The binding site on this TIR domain-containing protein from Flavobacteriaceae poses a problem of mixed chemistry. Its largely helical surface sets aromatic and aliphatic side chains among acidic and basic ones, so a binder has to cover a nonpolar patch while accommodating the charges around it.

The target sequence is: MKIFVSYTTRDRNITRELLLKLYNELSEFETVYIDLIHNDSENKQKRVFDELESADQVVLIETESVYDSGWVKIELESAKILKKDIIKIPYNELIEFLKAEKSQWLTMYIENRRNSNKFKAFG

The starting design is an 88-residue minibinder: SPPEEEERTRRKIDLHRHLMMRANEFRVELAALKAATGGDPEALSPHGDTIAGLEELIEAFSTFAAELEEELAGNPEVEGIAAELRSQ

Structure prediction before any mutation:
């Protein structure tokens, strides 16, 4: 499974340290792209497109300003048209999942959201 | 497989159209703002954040669309959309 992580650094609580913790937790089981960590390409925007197009899922970190970011806007709009699953994780829940005693819960959260997207119920 | 490749290509063409149209919508909005203020720097000054935001959106959507144009080079539908929107 390939995951593209969408976030904004407009919110100062999104730090390189946080993103590295997220990467370390997910990369044991998933292929993970986080632009701040992994984009060493000379054509950085082409890299973002290629990683988004090849991804199976987008994981969005919901912080205060994330929906105001132009780059997040394009990533989410593109993901919808490309038929990629979008899984939203509120920042406060992410922080709880990354604590050592709860590190397994992040994977469970993503898996549960992945299964829920496949099984839609009438209302 | 060929059916899966056709579907992925169709989605990329649809995405290109979307990105081009969205970039144009932001350009129209920016132009309307400048027209409403007569281009007067003092009248534009309170709109600085809005202008910067629109310019960021235009750049992001246009750049992504250009990457798709390169990848889909030679596709008549993609070239037609690009030519139509540039003529505006």
């Amino acid at each position: 499974m390939k995951i593209f992580v969408s976030y904004t650094t407009r919110d100062r609580n999104i730090t390189r340290e946080l993103l590295l913790k997220l990467y370390n937790e997910l990369s044991e089981f998933e292929t993970v792209y986080i632009d701040l960590i992994h984009n060493d390409s000379e054509n950085k925007q082409k890299r973002v497109f290629d990683e988004l197009e090849s991804a199976d899922q987008v994981v969005l970190i919901e912080t205060e300003s994330v929906y105001d970011s132009g780059w997040v806007k394009i990533e989410l709009e593109s993901a919808k048209i490309l038929k990629k699953d979008i899984i939203k994780i509120p920042y406060n829940e992410l922080i709880e999942f990354l604590k050592a005693e709860k590190s397994q819960w992040l994977t469970m959260y993503i898996e549960n959201r992945r299964n829920s997207n496949k099984f839609k119920a009438f209302g | 497989s060929p059916p899966e490749e056709e579907e992925r290509t169709r989605r990329k063409i649809d995405l290109h159209r979307h990105l081009m149209m969205r970039a144009n919508e932001f350009r129209v909005e920016l132009a309307a703002l400048k027209a409403a203020t007569g281009g007067d720097p003092e009248a534009l000054s309170p709109h600085g954040d809005t202008i910067a935001g629109l310019e960021e959106l235009i750049e992001a959507f246009s750049t992504f669309a250009a990457e798709l144009e390169e990848e889909l080079a030679g596709n008549p539908e993609v070239e037609g959309i690009a030519a139509e929107l540039r003529s505006q």

All structures and binding outcomes described here come from computational models of the complex, not from measurement.

The binder meets the site with its first and third helices. Helix 1 lies against target I74, S78, I81 and L82 and forms salt bridges to target E53 and E77, while helix 3 covers target F49 and W71. Each design is made from the best one so far, called the template, and is compared with it. Mutations always refer to binder positions.

## Design 1: L15W/H18K/E67D

Computed binding falls sharply with L15W/H18K/E67D. In the template, L15 rests against target S78, I81 and L82, H18 hydrogen-bonds to target E77, and E67 hydrogen-bonds to target N43. The variant cannot be placed reliably on the target. Crowding by tryptophan is plausible, but the three effects cannot be separated.

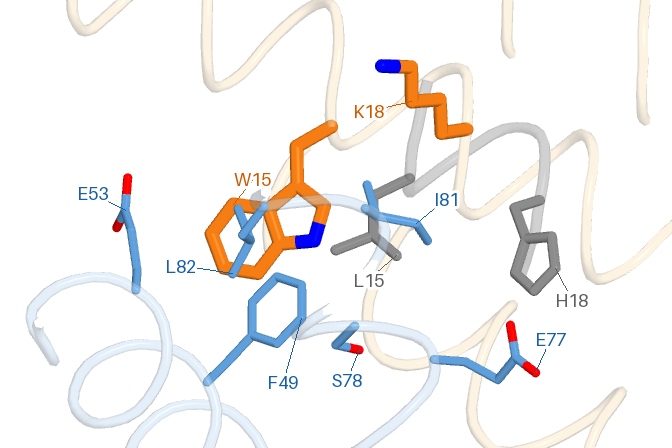
L15W and H18K are shown with old side chains in gray and new ones in orange, beside target residues in blue, including E77, S78, I81 and L82. The close-ups each come from a single predicted structure, whose polar contacts are dashed; the text follows the consensus of the predictions, so the two can differ.

## Design 2: V28R

V28R is predicted to strengthen binding, and this design becomes the template. Neither valine nor arginine at this helix 1 position keeps a steady contact with the target, so the contacts do not explain the gain.

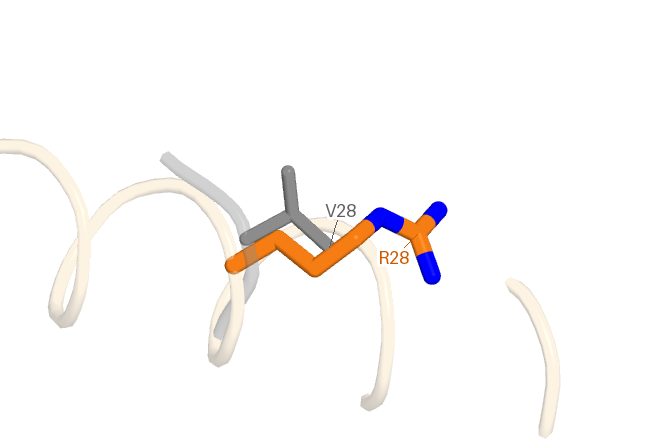
V28R is shown with no target residue near enough to be drawn.

## Design 3: E56Q/E67H/L68M

The helix 3 combination E56Q/E67H/L68M is predicted to be tolerated, without a gain that would change the template. Q56 gives up the salt bridge to target R10 and the packing against target W71. H67 loses the hydrogen bond to target N43 but lies against target Q45, K46 and F49, and M68 still covers target F49. Binder L19 also loses contact with target I74. Either the lost interactions matter little or the new packing offsets them.

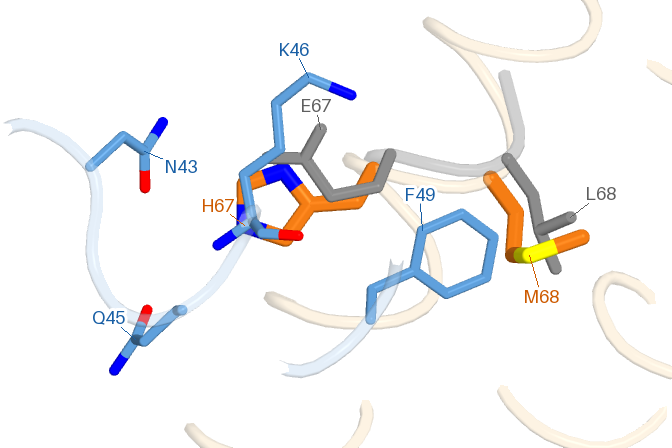
E67H and L68M are shown with target N43, Q45, K46 and F49.

## Design 4: E59V

E59V leaves computed binding about level and is not retained. The glutamate on helix 3 hydrogen-bonds to target Q45, whereas valine only grazes it. That bond seems to contribute little, as is common where water can replace a polar partner.

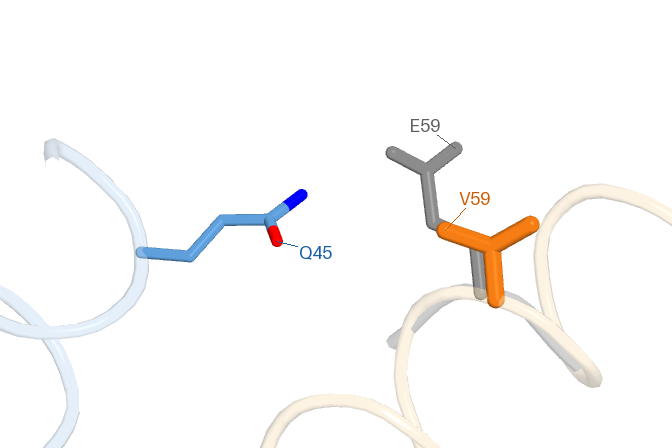
E59V is shown next to target Q45.

## Design 5: L15Y

L15Y is predicted to be severely damaging. Leucine fits against target S78, I81 and L82, but with tyrosine no convincing complex emerges. A long, rigid ring ending in a hydroxyl probably suits this mostly aliphatic patch poorly, in line with the tryptophan-containing design 1.

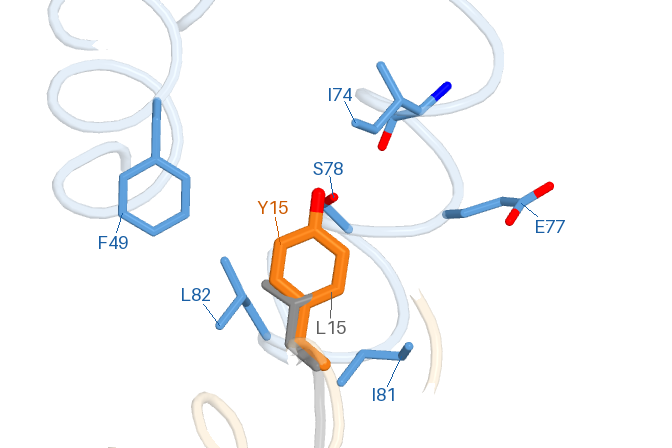
L15Y is laid onto the template's pose, among target residues including S78, I81 and L82.

## Design 6: R11M/A60E/L68Y

With R11M/A60E/L68Y, computed binding drops steeply. The template uses R11 against target L82 and K83, A60 against target W71, and L68 against target F49, while the variant's placement is uncertain. A carboxylate pressed against the target's indole ring could be costly, though either accompanying mutation may also be responsible.

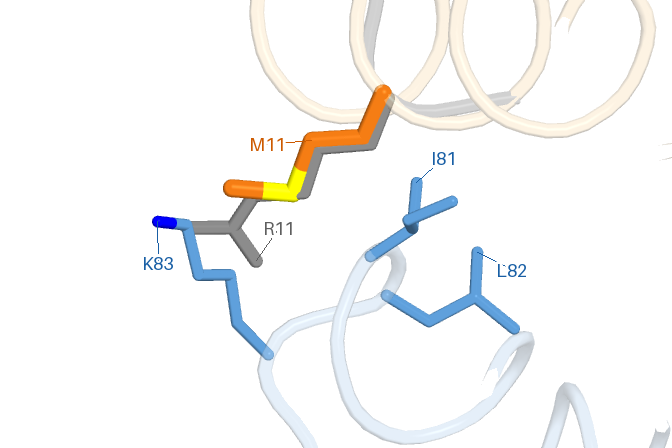
R11M is overlaid on the template's pose beside target I81, L82 and K83.

## Design 7: R11E

The charge reversal R11E is predicted to weaken binding greatly. Glutamate on helix 1 still touches target K83 but no longer reaches target L82, and binder E56 loses its packing against target W71. Although an acid beside a lysine looks attractive, no salt bridge appears. The reach of arginine may matter more here.

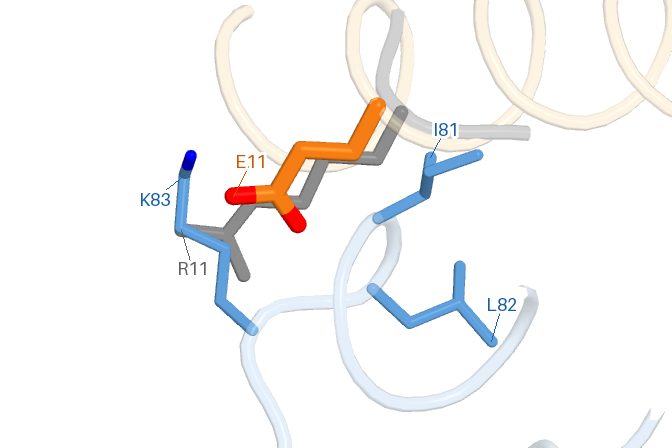
R11E is shown with target I81, L82 and K83.

## Design 8: E56F

E56F sends computed binding far down. The glutamate pairs with target R10 and rests against target W71, whereas the variant has no dependable bound arrangement. Since design 3 tolerates the loss of both contacts, the bulky nonpolar ring is the likelier problem.

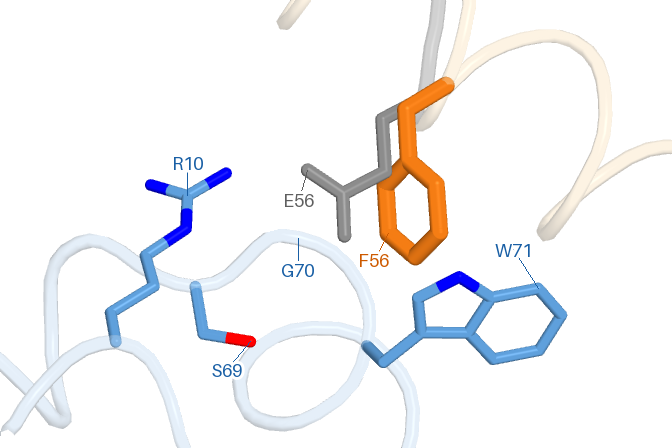
E56F is superimposed on the template's pose near target R10, S69, G70 and W71.

## Design 9: K12N/R22Y/E59S

K12N/R22Y/E59S is predicted to be highly damaging. It removes two helix 1 cations, K12 and R22, which pair with target E53 and E77 respectively, and the binder's position becomes uncertain. Because design 4 suggests that the E59 hydrogen bond is dispensable, suspicion falls on the other two mutations, without singling out either.

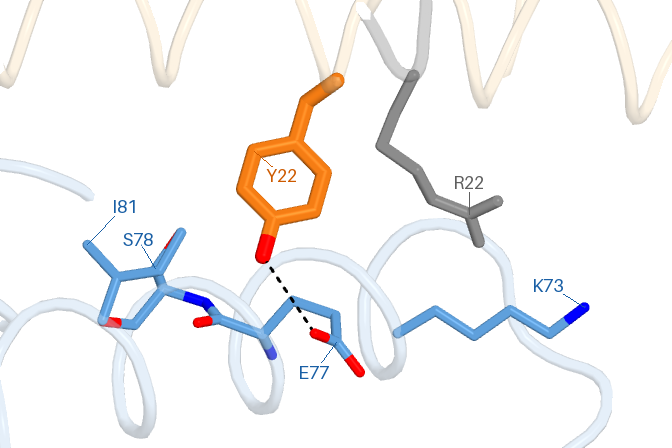
R22Y is shown with target K73, E77, S78 and I81.

## Design 10: L15M/F64M/L68I

A large loss of computed binding follows L15M/F64M/L68I. In the template, F64 sits among target V48, F49, W71 and I74, with L68 on target F49 and L15 against target I81 and L82. All three replacements are nonpolar, yet no reliable complex results. Shape appears to matter as well as hydrophobicity at one or more of these positions.

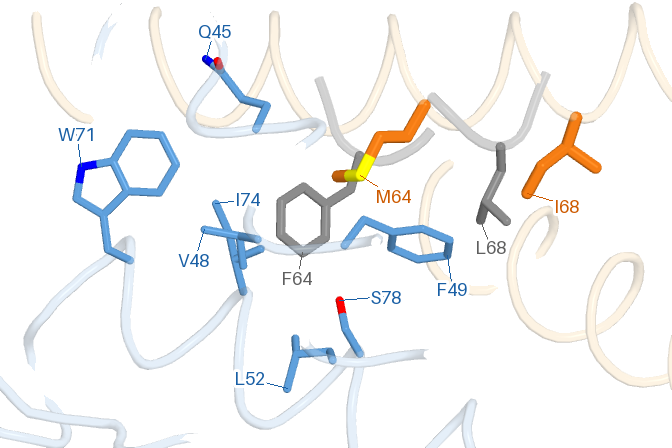
F64M and L68I are shown among target residues including V48, F49, W71 and I74.

## Design 11: R22N

R22N on its own is predicted to weaken binding severely. Arginine reaches from helix 1 to form a salt bridge with target E77, which the short, neutral asparagine cannot reproduce. The variant lacks a well-defined binding mode, suggesting that this ion pair helps to position the helix.

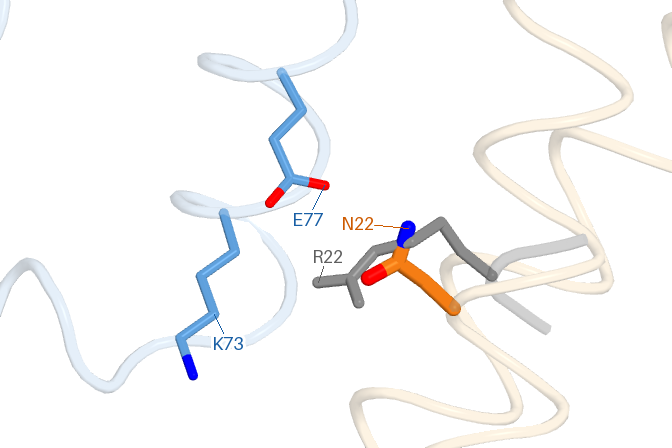
R22N is shown beside target K73 and E77.

## Design 12: F61D

Computed binding goes down heavily with F61D. The phenylalanine on helix 3 lies against target I74 and E77, so aspartate would put a negative charge beside both a nonpolar side chain and another acid. Desolvation and repulsion are reasonable explanations, although the variant's model is too uncertain to show them.

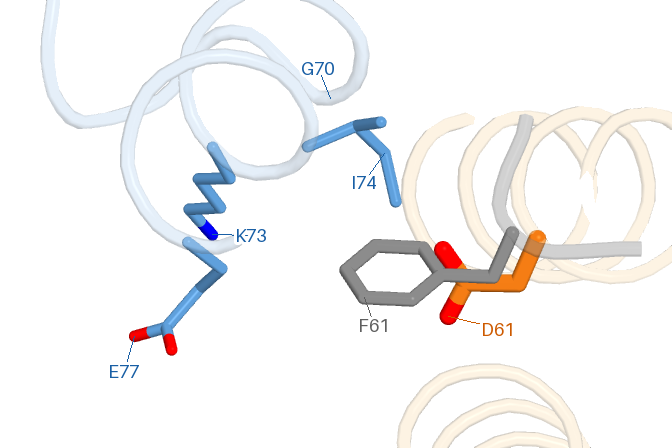
F61D is shown with target G70, K73, I74 and E77.

## Design 13: E56T

E56T is predicted to be very damaging. No trustworthy arrangement replaces the one in which glutamate meets target R10 and W71. Threonine is neutral and polar like the glutamine of design 3, but it is shorter and branches at the β-carbon, which may disturb helix 3 or its fit.

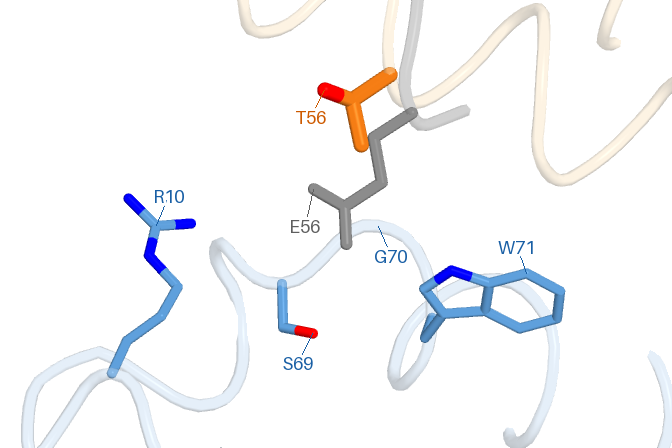
E56T is shown near target R10, S69, G70 and W71.

## Design 14: H18Y

H18Y lowers computed binding by a wide margin. Tyrosine lies against target E77 and I81 but lacks the histidine's hydrogen bond to that glutamate. Target E77 also loses its salt bridge with binder R22 and its contact with binder F61. The larger ring thus seems to disrupt several interactions organized around one acid.

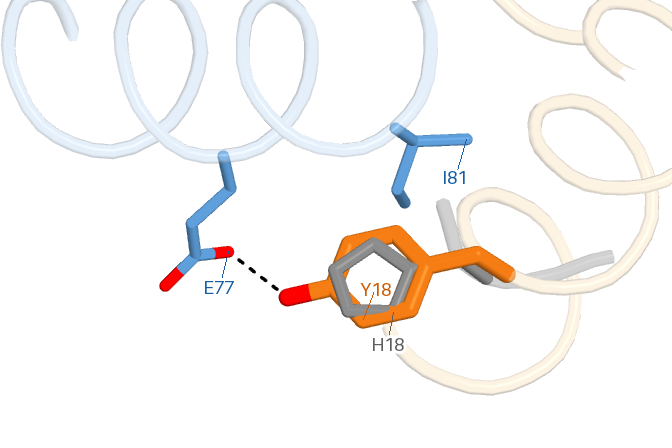
H18Y is shown against target E77 and I81.

## Design 15: E56R

Binding is predicted to be much weaker with E56R. The acid that pairs with target R10 becomes a cation, and the binder can no longer be placed with confidence. Repulsion between the arginines would explain why reversing this charge fares worse than neutralizing it with glutamine.

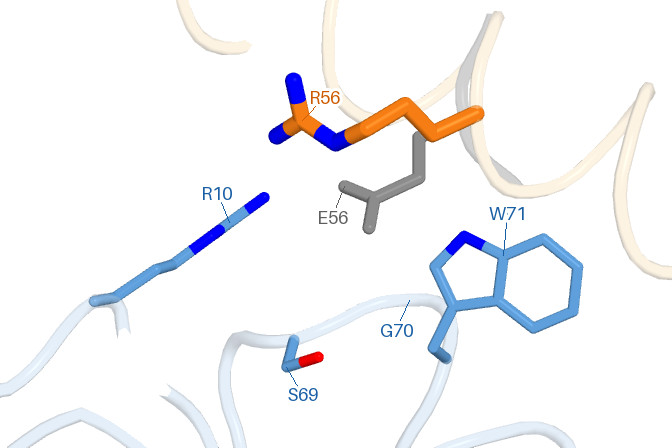
E56R is laid onto the template's pose beside target R10, S69, G70 and W71.

## Design 16: F61A

F61A is predicted to be advantageous and joins V28R in the template. Alanine only brushes target I74, and binder L19 loses that contact, but helix 3 gains others. E56 hydrogen-bonds to the backbone of target G70, L57 meets target I74, and E59 rests on target W71. Removing the ring may let the helix settle more closely. The loss with F61D therefore probably reflects the aspartate itself and not the missing ring.

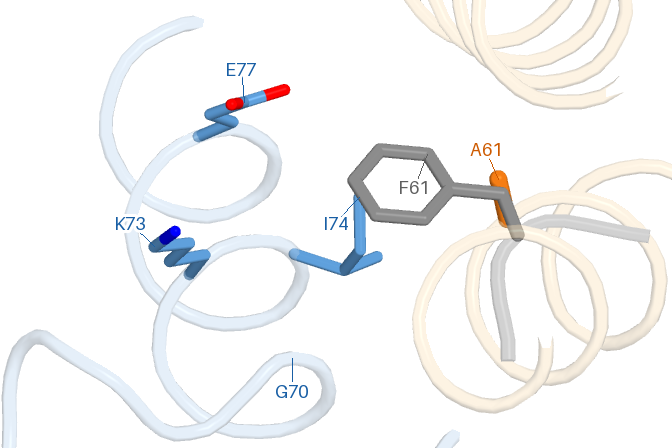
F61A is shown with target G70, K73, I74 and E77.

## Design 17: F64N

Computed binding falls steeply with F64N. The template's phenylalanine contacts target V48, F49, L52, W71, I74, E75 and S78, of which asparagine keeps only F49. The binder shifts, E56 loses its bonds to target R10 and G70, and R22 approaches the like-charged target K73. The ring appears to anchor the whole interface.

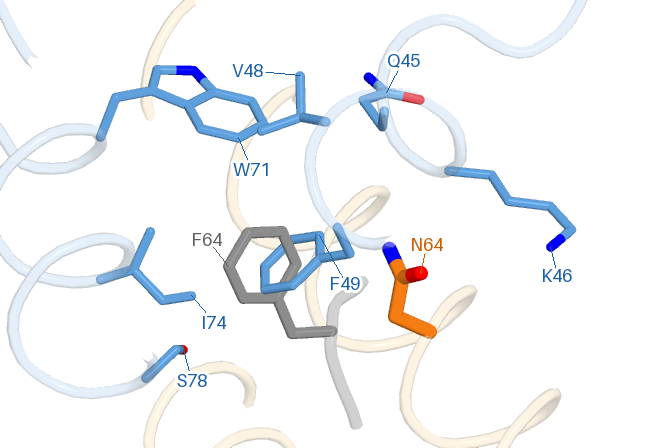
F64N is shown among target residues including V48, F49, W71 and I74.

## Design 18: E4S/E5P/E67I

Computed binding goes up with E4S/E5P/E67I, and all three mutations are kept. Positions 4 and 5, at the start of helix 1, make no lasting target contact before or after. I67 preserves the packing against target K46 and F49, giving up a salt bridge to that lysine but removing an acid from beside target D50.

Elsewhere, R8 replaces K12 as the salt-bridge partner of target E53, R11 hydrogen-bonds to the backbone of target L82, and L15 reaches target F49. Reduced repulsion and a better start to helix 1 could both contribute, and no single mutation can be credited.

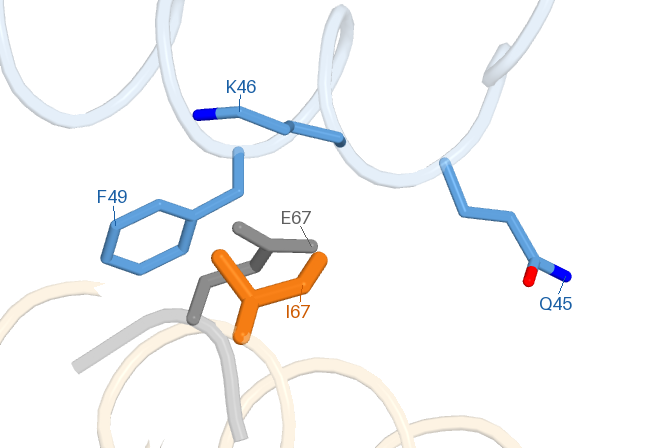
E67I is shown with target Q45, K46 and F49.

## The resulting interface

Design 18 is the best overall. It carries E4S/E5P/V28R/F61A/E67I and is predicted to bind far better than the starting design, with a confidently modelled interface.

Its sequence is: SPPSPEERTRRKIDLHRHLMMRANEFRRELAALKAATGGDPEALSPHGDTIAGLEELIEAASTFAAILEEELAGNPEVEGIAAELRSQ

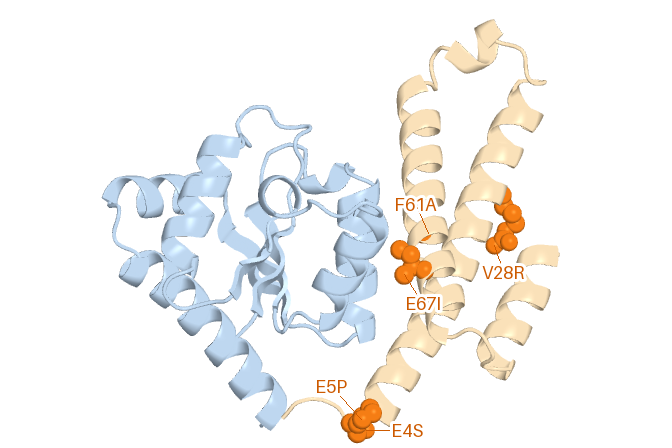
The whole final complex is shown with the target in pale blue, the binder in pale orange and the side chains that differ from the start as orange spheres.

The predictions favor a nonpolar center of well-matched shape. Binder F64 fills the patch formed by target V48, F49, W71 and I74, leucine suits position 15 better than a large aromatic residue, and position 61 does best with the small, uncharged alanine. Binder A60, I67 and L68 extend this surface, although none is tested alone.

Around that center, the models favor arginine at binder position 22 and histidine at 18, both engaging target E77, and arginine at 11 against target L82 and K83. Position 56 suits glutamate facing target R10, with glutamine tolerated in one combination, while position 59 also accepts valine. Arginine at 28 is favored for reasons the contacts do not reveal. The predictions argue against tyrosine at 15 or 18, an acid at 11 or 61, asparagine at 22 or 64, and an aromatic, β-branched or cationic side chain at 56.